Biochemist: The target is the sporulation-specific cell division protein SsgB from Saccharopolyspora erythraea: MRNDHVTLRSTAVFDLLAPQTPAVPVQVELRYDTRDPYAVVAAFRTGRAGWVEWVFARDLLADGLIAHAGVGDVTIRPAVDDPEVVVIELSSPSGHAVFEASAQELADFLDRTYDVVVPGNENLWVNVDDALTRLLPHDLS

The starting nanobody, numbered sequentially along its chain, is: EVQLVESGGGVVQPGGSLRLSCAASGFTSVAYAYYWYRQAAGIERELIARIANDGTTGYVDSVKGRFTISRDNSENTMYLQMNSLRAEDTGLYYCAALQSLGSPGTSIRYWGQGTLVTVSS

Computed backbone of the complex, before any changes:
């Protein structure tokens, strides 16, 4: 049972793609928290004060570095013409965005998460002795 | 665009009460779960209360019996009633909303700007 929780953070720049304009660099915080060991978070600023965090499977990110992964809400795939670039598509009822990101930066972030929680050992971190674990969003589904 | 705006923070004496509000706008579907977090200086933001879409509530032990979370779906507003306030309740209070998406384990969490609560004599 693990309750020595850790949060990993990394700053990255994603290039937001738009038709007929140059790509816009966007500062993104990548987070991995052992309180939710199956997920990674990409956090984006919205306007002056708020922000939005996209939560999705760590395995989706890992799979997307190798081949087209995901359907609908979050898809991640290597860029066709550049092995150092990954394309990330985010869709919600409120909007849709396409980003290009560094494959190496995403791989480095994943490797840091794997140093803390080896793939397949995630269940060791979700044991019920942590009061905050009972309040995590997946308890609401 | 989805926005959350907190209000109701201020300065209050120990033992006093405050009611925080979180106004939500821009949702195209029913909001799912709302949360209050607080952040004292030099400390990680901590979850203190939640309310699910079905009205089910949860609290951390440090606020149970003193704080009450509620929601008014007709006004798209969530509230935190804070009673018997203590100095250690001082901090920046954030509203958050969780929207689950269709893919398993995929969600969006929206955050407001925070509203400051200071408990001092």
């Amino acid at each position: 049972m693990r309750n020595d929780h850790v949060t990993l953070r990394s700053t990255a720049v994603f290039d937001l793609l738009a038709p007929q304009t140059p790509a816009v660099p966007v500062q993104v915080e990548l987070r991995y928290d052992t309180r939710d060991p199956y997920a990674v978070v990409a956090a984006f600023r919205t306007g002056r004060a708020g922000w939005v965090e996209w939560v999705f499977a760590r395995d989706l990110l890992a799979d997307g570095l190798i081949a087209h992964a995901g359907v609908g809400d979050v898809t991640i795939r290597p860029a066709v013409d550049d092995p150092e670039v990954v394309v990330i598509e985010l869709s919600s009822p409120s909007g849709h965005a396409v980003f290009e990101a560094s494959a190496q930066e995403l791989a480095d972030f994943l490797d840091r998460t794997y140093d803390v929680v080896v793939p397949g050992n995630e269940n060791l971190w979700v044991n019920v002795d942590d009061a905050l674990t009972r309040l995590l969003p997946h308890d609401l589904s | 665009e989805v926005q959350l705006v907190e209000s109701g923070g201020g300065v209050v004496q120990p033992g006093g009460s405050l009611r925080l509000s979180c106004a939500a706008s821009g949702f195209t579907s029913v909001a799912y779960a709302y949360y209050w977090y607080r952040q004292a200086a030099g400390i990680e933001r901590e979850l203190i209360a939640r309310i699910a879409n079905d009205g089910t509530t949860g609290y951390v032990d440090s606020v149970k019996g003193r704080f009450t979370i509620s929601r008014d779906n007709s006004e798209n507003t969530m509230y935190l009633q804070m009673n018997s306030l203590r100095a250690e309740d001082t901090g920046l209070y954030y509203c958050a909303a969780l929207q689950s998406l269709g893919s398993p384990g995929t969600s969006i969490r929206y955050w407001g700007q925070g509203t400051l609560v200071t408990v001092s004599s």

Structural biologist: Nothing here is measured; all structures and effects on binding are computed predictions.

Biochemist: What do A52L, G58K and S107R do to the binder?

Structural biologist: They are predicted to improve binding, and this design becomes the template for subsequent substitutions. Arg107 keeps serine's backbone hydrogen bond with target Val55, leans against that residue and adds a salt bridge to Asp36. Lys58 reaches target Leu140, while Leu52 finds no stable partner. The charge pair plausibly helps, but is not tested alone.

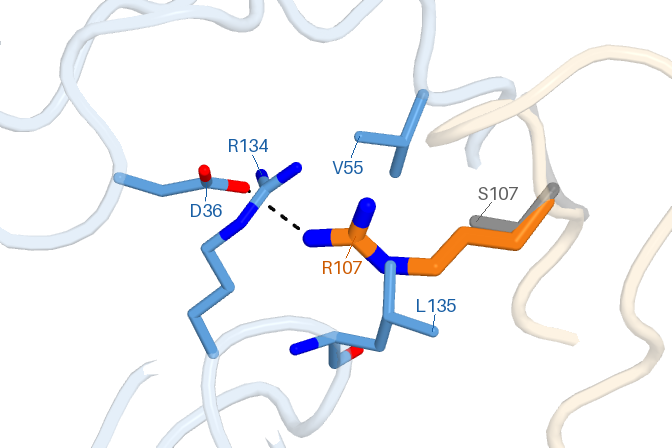
S107R near target Asp36 and Val55, with the old side chain gray, the new orange and target residues blue. Throughout, dashed lines are the polar contacts of just the one model drawn; the description keeps to bonds found in a majority of the models.

Biochemist: What about K58H with R107Y?

Structural biologist: The ranking hardly moves, so the template stays. In a shifted pose, Tyr107 loses the bridge to target Asp36 but touches Pro137, and His58 meets target Ala131 instead of Leu140. New packing may offset the lost charge pair.

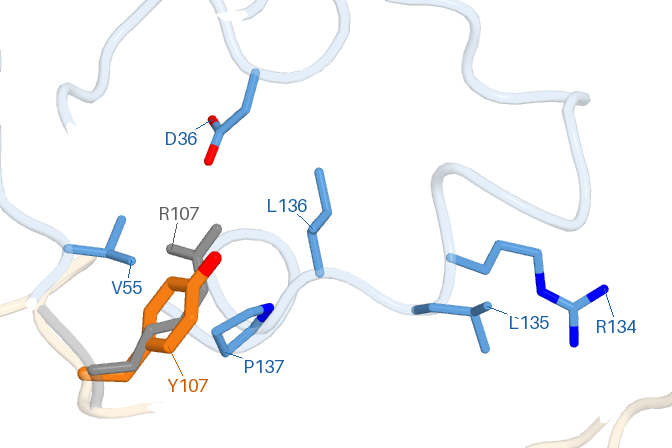
R107Y with target Asp36, Val55 and Pro137.

Biochemist: And L101R with R109N?

Structural biologist: That ranks far worse. In the template, Leu101 rests against target Trp54 and Asp73, and Arg109 forms a salt bridge with target Glu53. The variant cannot be placed reliably, so blaming the loss of those interactions is an inference.

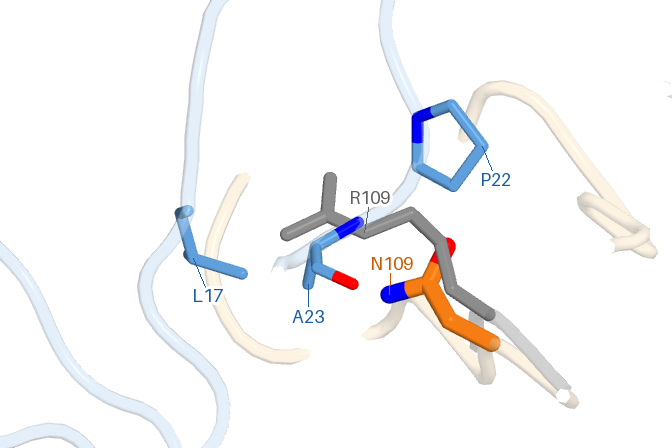
R109N near target Leu17, Pro22 and Ala23, with the old binder overlaid on the new pose.

Biochemist: How do L98K, I108V and R109K fare?

Structural biologist: They are predicted to impair binding severely, and the pose is uncertain. Leu98 has no consistent contact to lose, but Ile108 and Arg109 engage target Trp54 and Glu53 in the template. Even conservative replacements might loosen that grip in this combination.

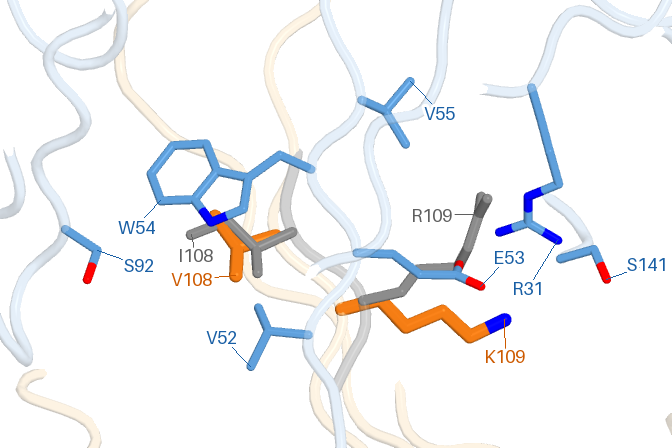
R109K and I108V with target Glu53 and Trp54.

Biochemist: What happens with Y32D and S100L?

Structural biologist: The pair ranks better and is carried forward. Leu100 settles against target Leu135, where serine had no lasting contact; binder position 32 stays unengaged. Covering a hydrophobic side chain is a reasonable explanation, though Asp32 could also contribute.

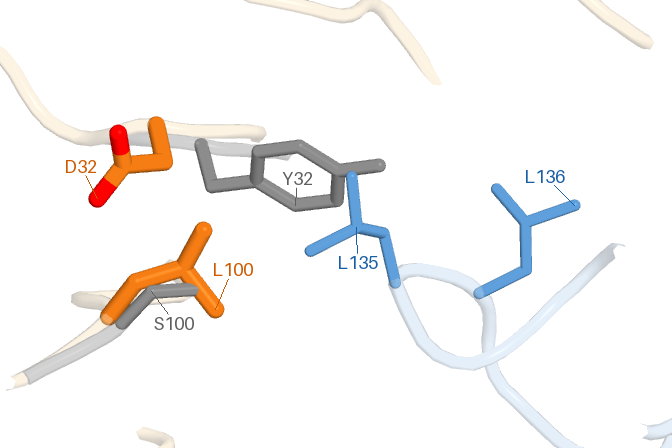
S100L and Y32D with target Leu135 and Leu136.

Biochemist: And G26Q, T28I and L98Y?

Structural biologist: These are predicted to diminish binding. Tyr98 reaches target Leu136, whereas leucine only grazed Leu135, but the pose shifts. Binder position 28 leaves target Pro93, and binder Arg45 and Tyr94 leave target Trp51, perhaps outweighing the gain.

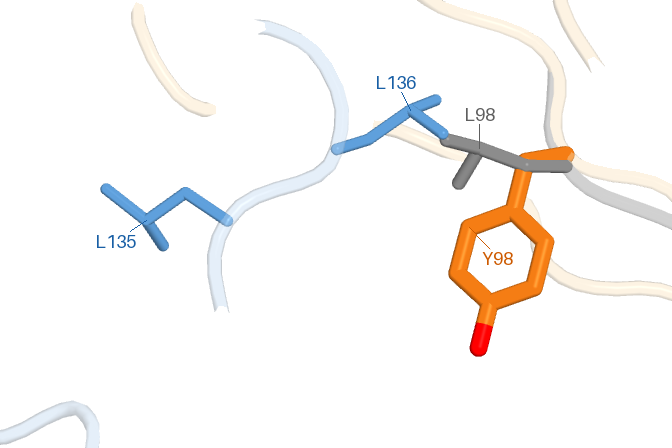
L98Y beside target Leu135 and Leu136.

Biochemist: What comes of Q99L, R107A and R109K?

Structural biologist: Predicted binding is essentially unchanged. The salt bridges to target Asp36 and Glu53 disappear, but both backbone hydrogen bonds survive. Leu99, Ala107 and Lys109 lie against target Pro93, Leu140 and Pro137 respectively, which may compensate.

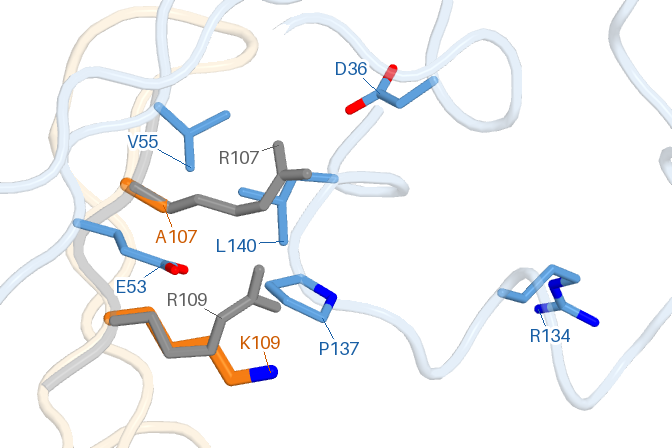
R107A and R109K with target Asp36, Glu53, Pro137 and Leu140.

Biochemist: How about G26F and T106V?

Structural biologist: This trial ranks about level with the template. Both positions previously made only glancing contacts; now Phe26 meets target Arg48, and Val106 nestles against target Trp54 and Val74. The contacts do not explain why no benefit follows.

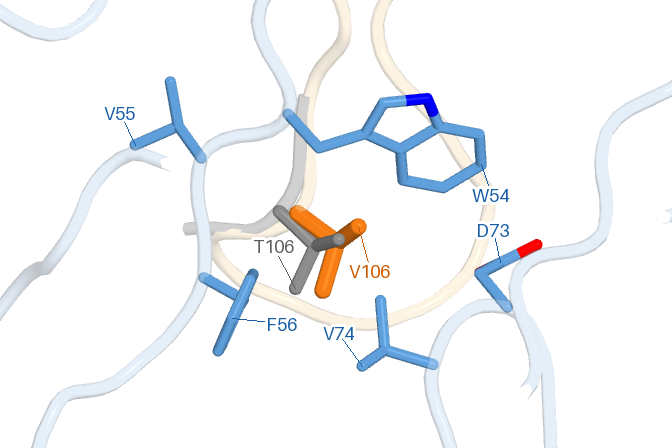
T106V near target Trp54 and Val74.

Biochemist: Suppose R107A, I108V and R109K are combined?

Structural biologist: The design ranks worse. Both salt bridges vanish again, and Val108 still touches target Trp54, with one carbon fewer. The earlier, neutral trial with Ala107 and Lys109 had Ile108 and Leu99, so either difference could matter.

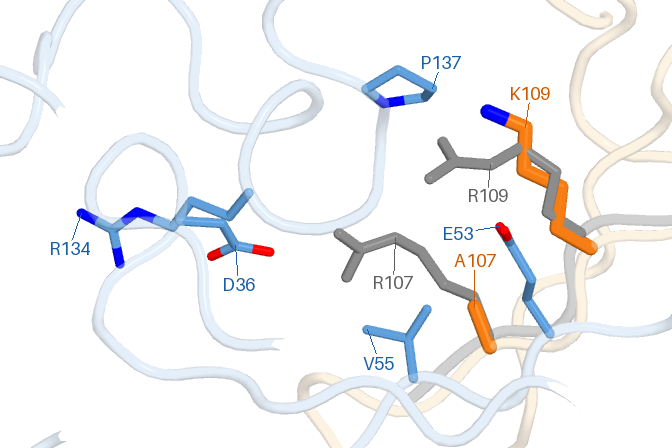
R109K and R107A with target Asp36, Glu53 and Val55.

Biochemist: What of L98K, Q99L and R107I?

Structural biologist: They are predicted to impair binding. Lys98 gains a hydrogen bond to the target's Pro137 backbone, and Leu99 contacts target Pro93. Ile107 holds on to target Val55 but cannot pair with Asp36, one possible cost.

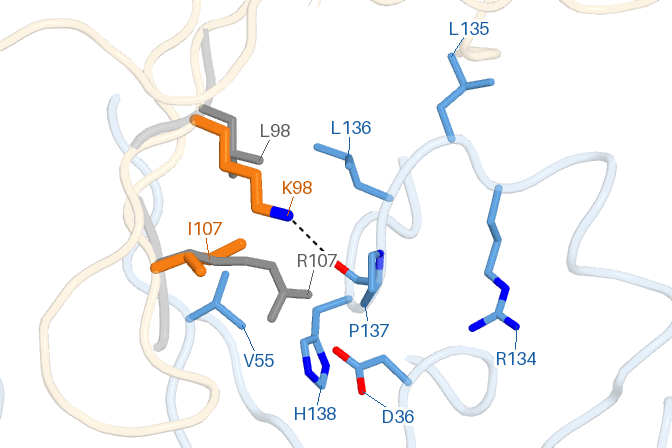
R107I and L98K with target Asp36, Val55 and Pro137.

Biochemist: And K58D, Q99L and R107A?

Structural biologist: This set ranks worse. Asp58 lies against target Leu135, whereas lysine skimmed Leu140. Leu99 meets target Pro93, and Ala107 forfeits the Asp36 bridge. Those two substitutions were tolerated alongside R109K, so a carboxylate against a hydrophobic surface is a suspect.

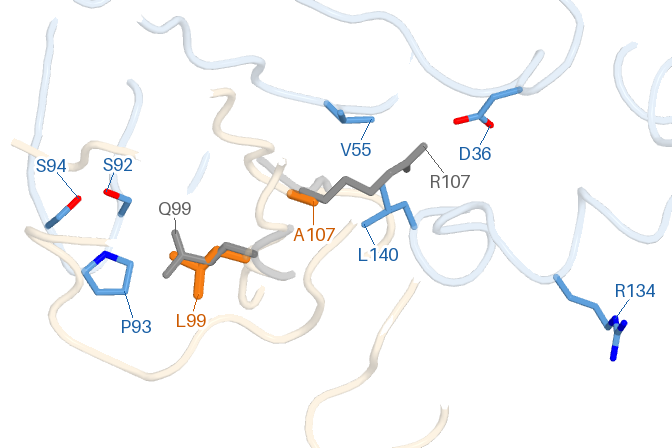
R107A and Q99L with target Asp36, Pro93 and Leu140.

Biochemist: What do V30P and L98K give?

Structural biologist: No appreciable change in rank. Position 30 remains unengaged, while Lys98 donates hydrogen bonds to the target backbone at Leu140 and Ser141. Binder Tyr35 and Arg50 lose their packing against target Pro137 and Leu140, possibly cancelling the gain.

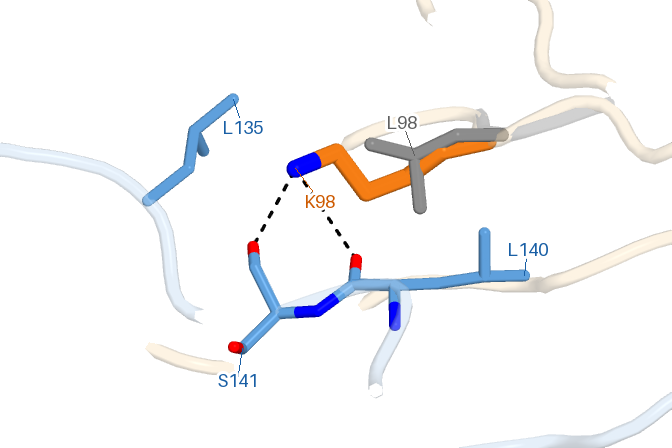
L98K with target Leu135, Leu140 and Ser141.

Biochemist: And L98K with T56D?

Structural biologist: That pairing is predicted to diminish binding. Lys98 forms a salt bridge with target Asp139, binder Arg50 leaves target Leu140, and position 56 has no regular partner before or after. The contacts offer no clear cause.

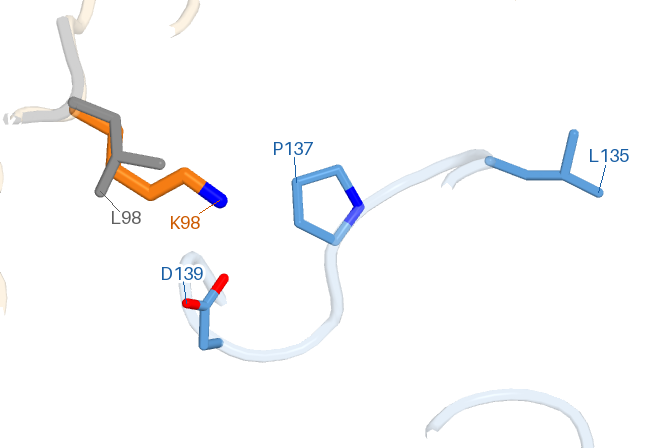
L98K near target Pro137 and Asp139.

Biochemist: Where do R50I, I108K and R109W land?

Structural biologist: They rank far worse. Ile50 gives up arginine's contacts with target Leu136 and Leu140. Trp109 trades the Glu53 salt bridge for packing along target Leu135 to Pro137. Lys108 hydrogen-bonds to target Ser92 but brings a charge beside Val52 and Trp54, probably an uncomfortable setting.

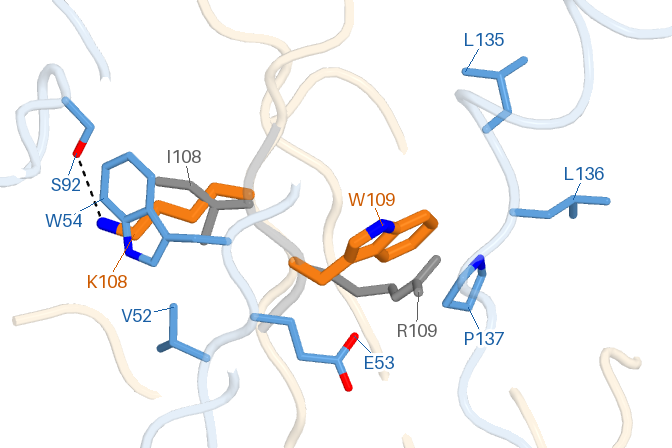
R109W and I108K with target Val52, Glu53, Trp54 and Ser92.

Biochemist: What about Y35L, S103H and R109F?

Structural biologist: Together they are predicted to impair binding. Leu35 still touches target Pro137, and His103 keeps the bonds to target Asp73 while adding one to Val71. Phe109 rests on target Val55 but cannot pair with Glu53's charge, a plausible liability.

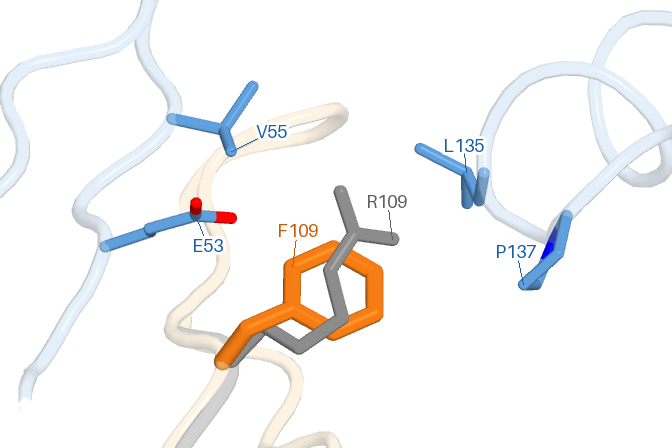
R109F beside target Glu53 and Val55.

Biochemist: And just L98K with Q99L?

Structural biologist: It ranks far worse. The nanobody adopts a different pose, with Lys98 bridging to target Asp111 and Leu99 away from the Pro93 loop that glutamine brushed. The same pair did less harm with R107I, which the contacts leave unexplained.

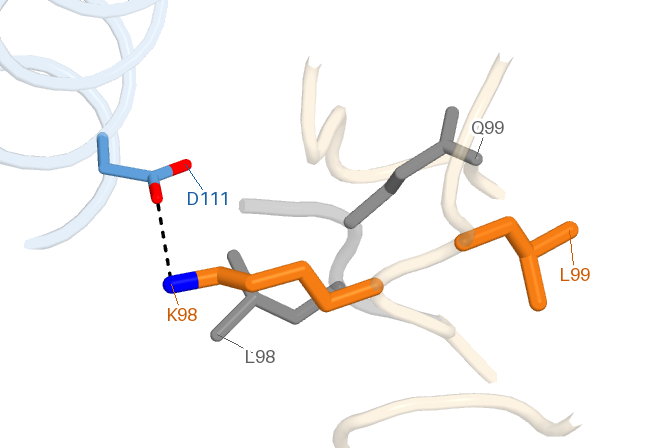
L98K and Q99L with target Asp111, the old binder overlaid on the new pose.

Biochemist: How do S29E, L98K and P104G do?

Structural biologist: They are predicted to boost binding and join the template. Previously unengaged, position 29 now meets target Pro93. Lys98 hydrogen-bonds to the target backbone at Leu136 and Asp139 and lies along Leu140. Gly104, like proline, makes no persistent contact, but its flexibility might let CDR3 settle. Given its mixed history, Lys98 cannot take sole credit.

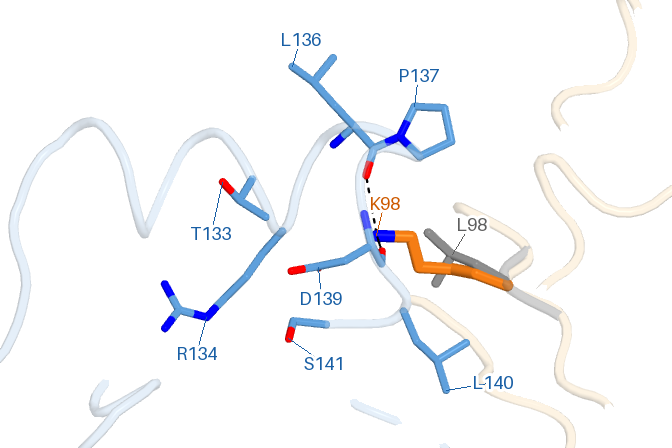
L98K with target Leu136, Asp139 and Leu140.

Biochemist: What follows from E29I, R50Q and K98F?

Structural biologist: The design ranks far worse. Ile29 keeps the contact with target Pro93, and Gln50 extends arginine's His138 interaction to target Asp139 and Leu140. Phe98 covers target Leu136 and Pro137 but cannot supply lysine's hydrogen bonds, and binder Tyr35 loses its bond to target Asp139. This template may depend on that polar network.

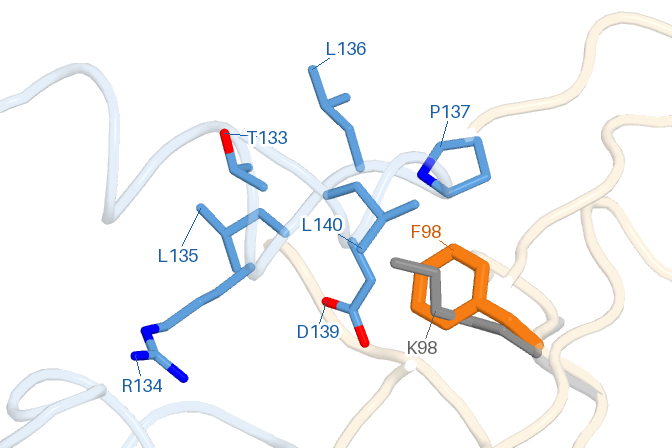
K98F with target Leu136, Pro137 and Asp139.

Biochemist: Which design is best overall?

Structural biologist: The one carrying S29E, Y32D, A52L, G58K, L98K, S100L, P104G and S107R. It ranks far better than the start, with a confidently predicted interface: EVQLVESGGGVVQPGGSLRLSCAASGFTEVADAYYWYRQAAGIERELIARILNDGTTKYVDSVKGRFTISRDNSENTMYLQMNSLRAEDTGLYYCAAKQLLGSGGTRIRYWGQGTLVTVSS

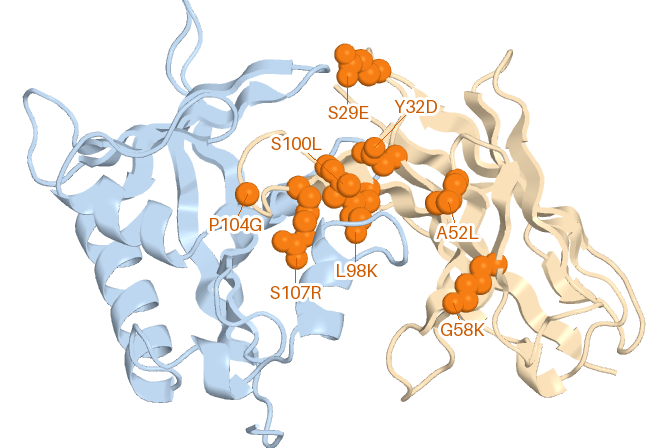
The final complex, with the target pale blue, the binder pale orange and side chains differing from the start as orange spheres.

Biochemist: So what does this target want from a binder?

Structural biologist: The predictions favor backbone pairing of binder positions 107, 109 and 111 with the target strand at Val55, Glu53 and Trp51. Arginines at 107 and 109 add salt bridges to target Asp36 and Glu53, though other packing can apparently compensate for them. Hydrophobic Leu101 and Ile108 cover target Trp54, aromatic Trp111 meets target Trp51, and Gly102 and Ser103 hydrogen-bond to target Asp73.

Near the target's C-terminus, they favor leucine at binder position 100 against Leu135 and Leu136, and hydrogen-bond donors at 35, 50 and 98 facing the target backbone, although Lys98 suits only some combinations. They argue against combinations that shrink or charge the side chain at 108, put a charge at 101, remove the positive charge at 109, or place an aromatic ring at 98.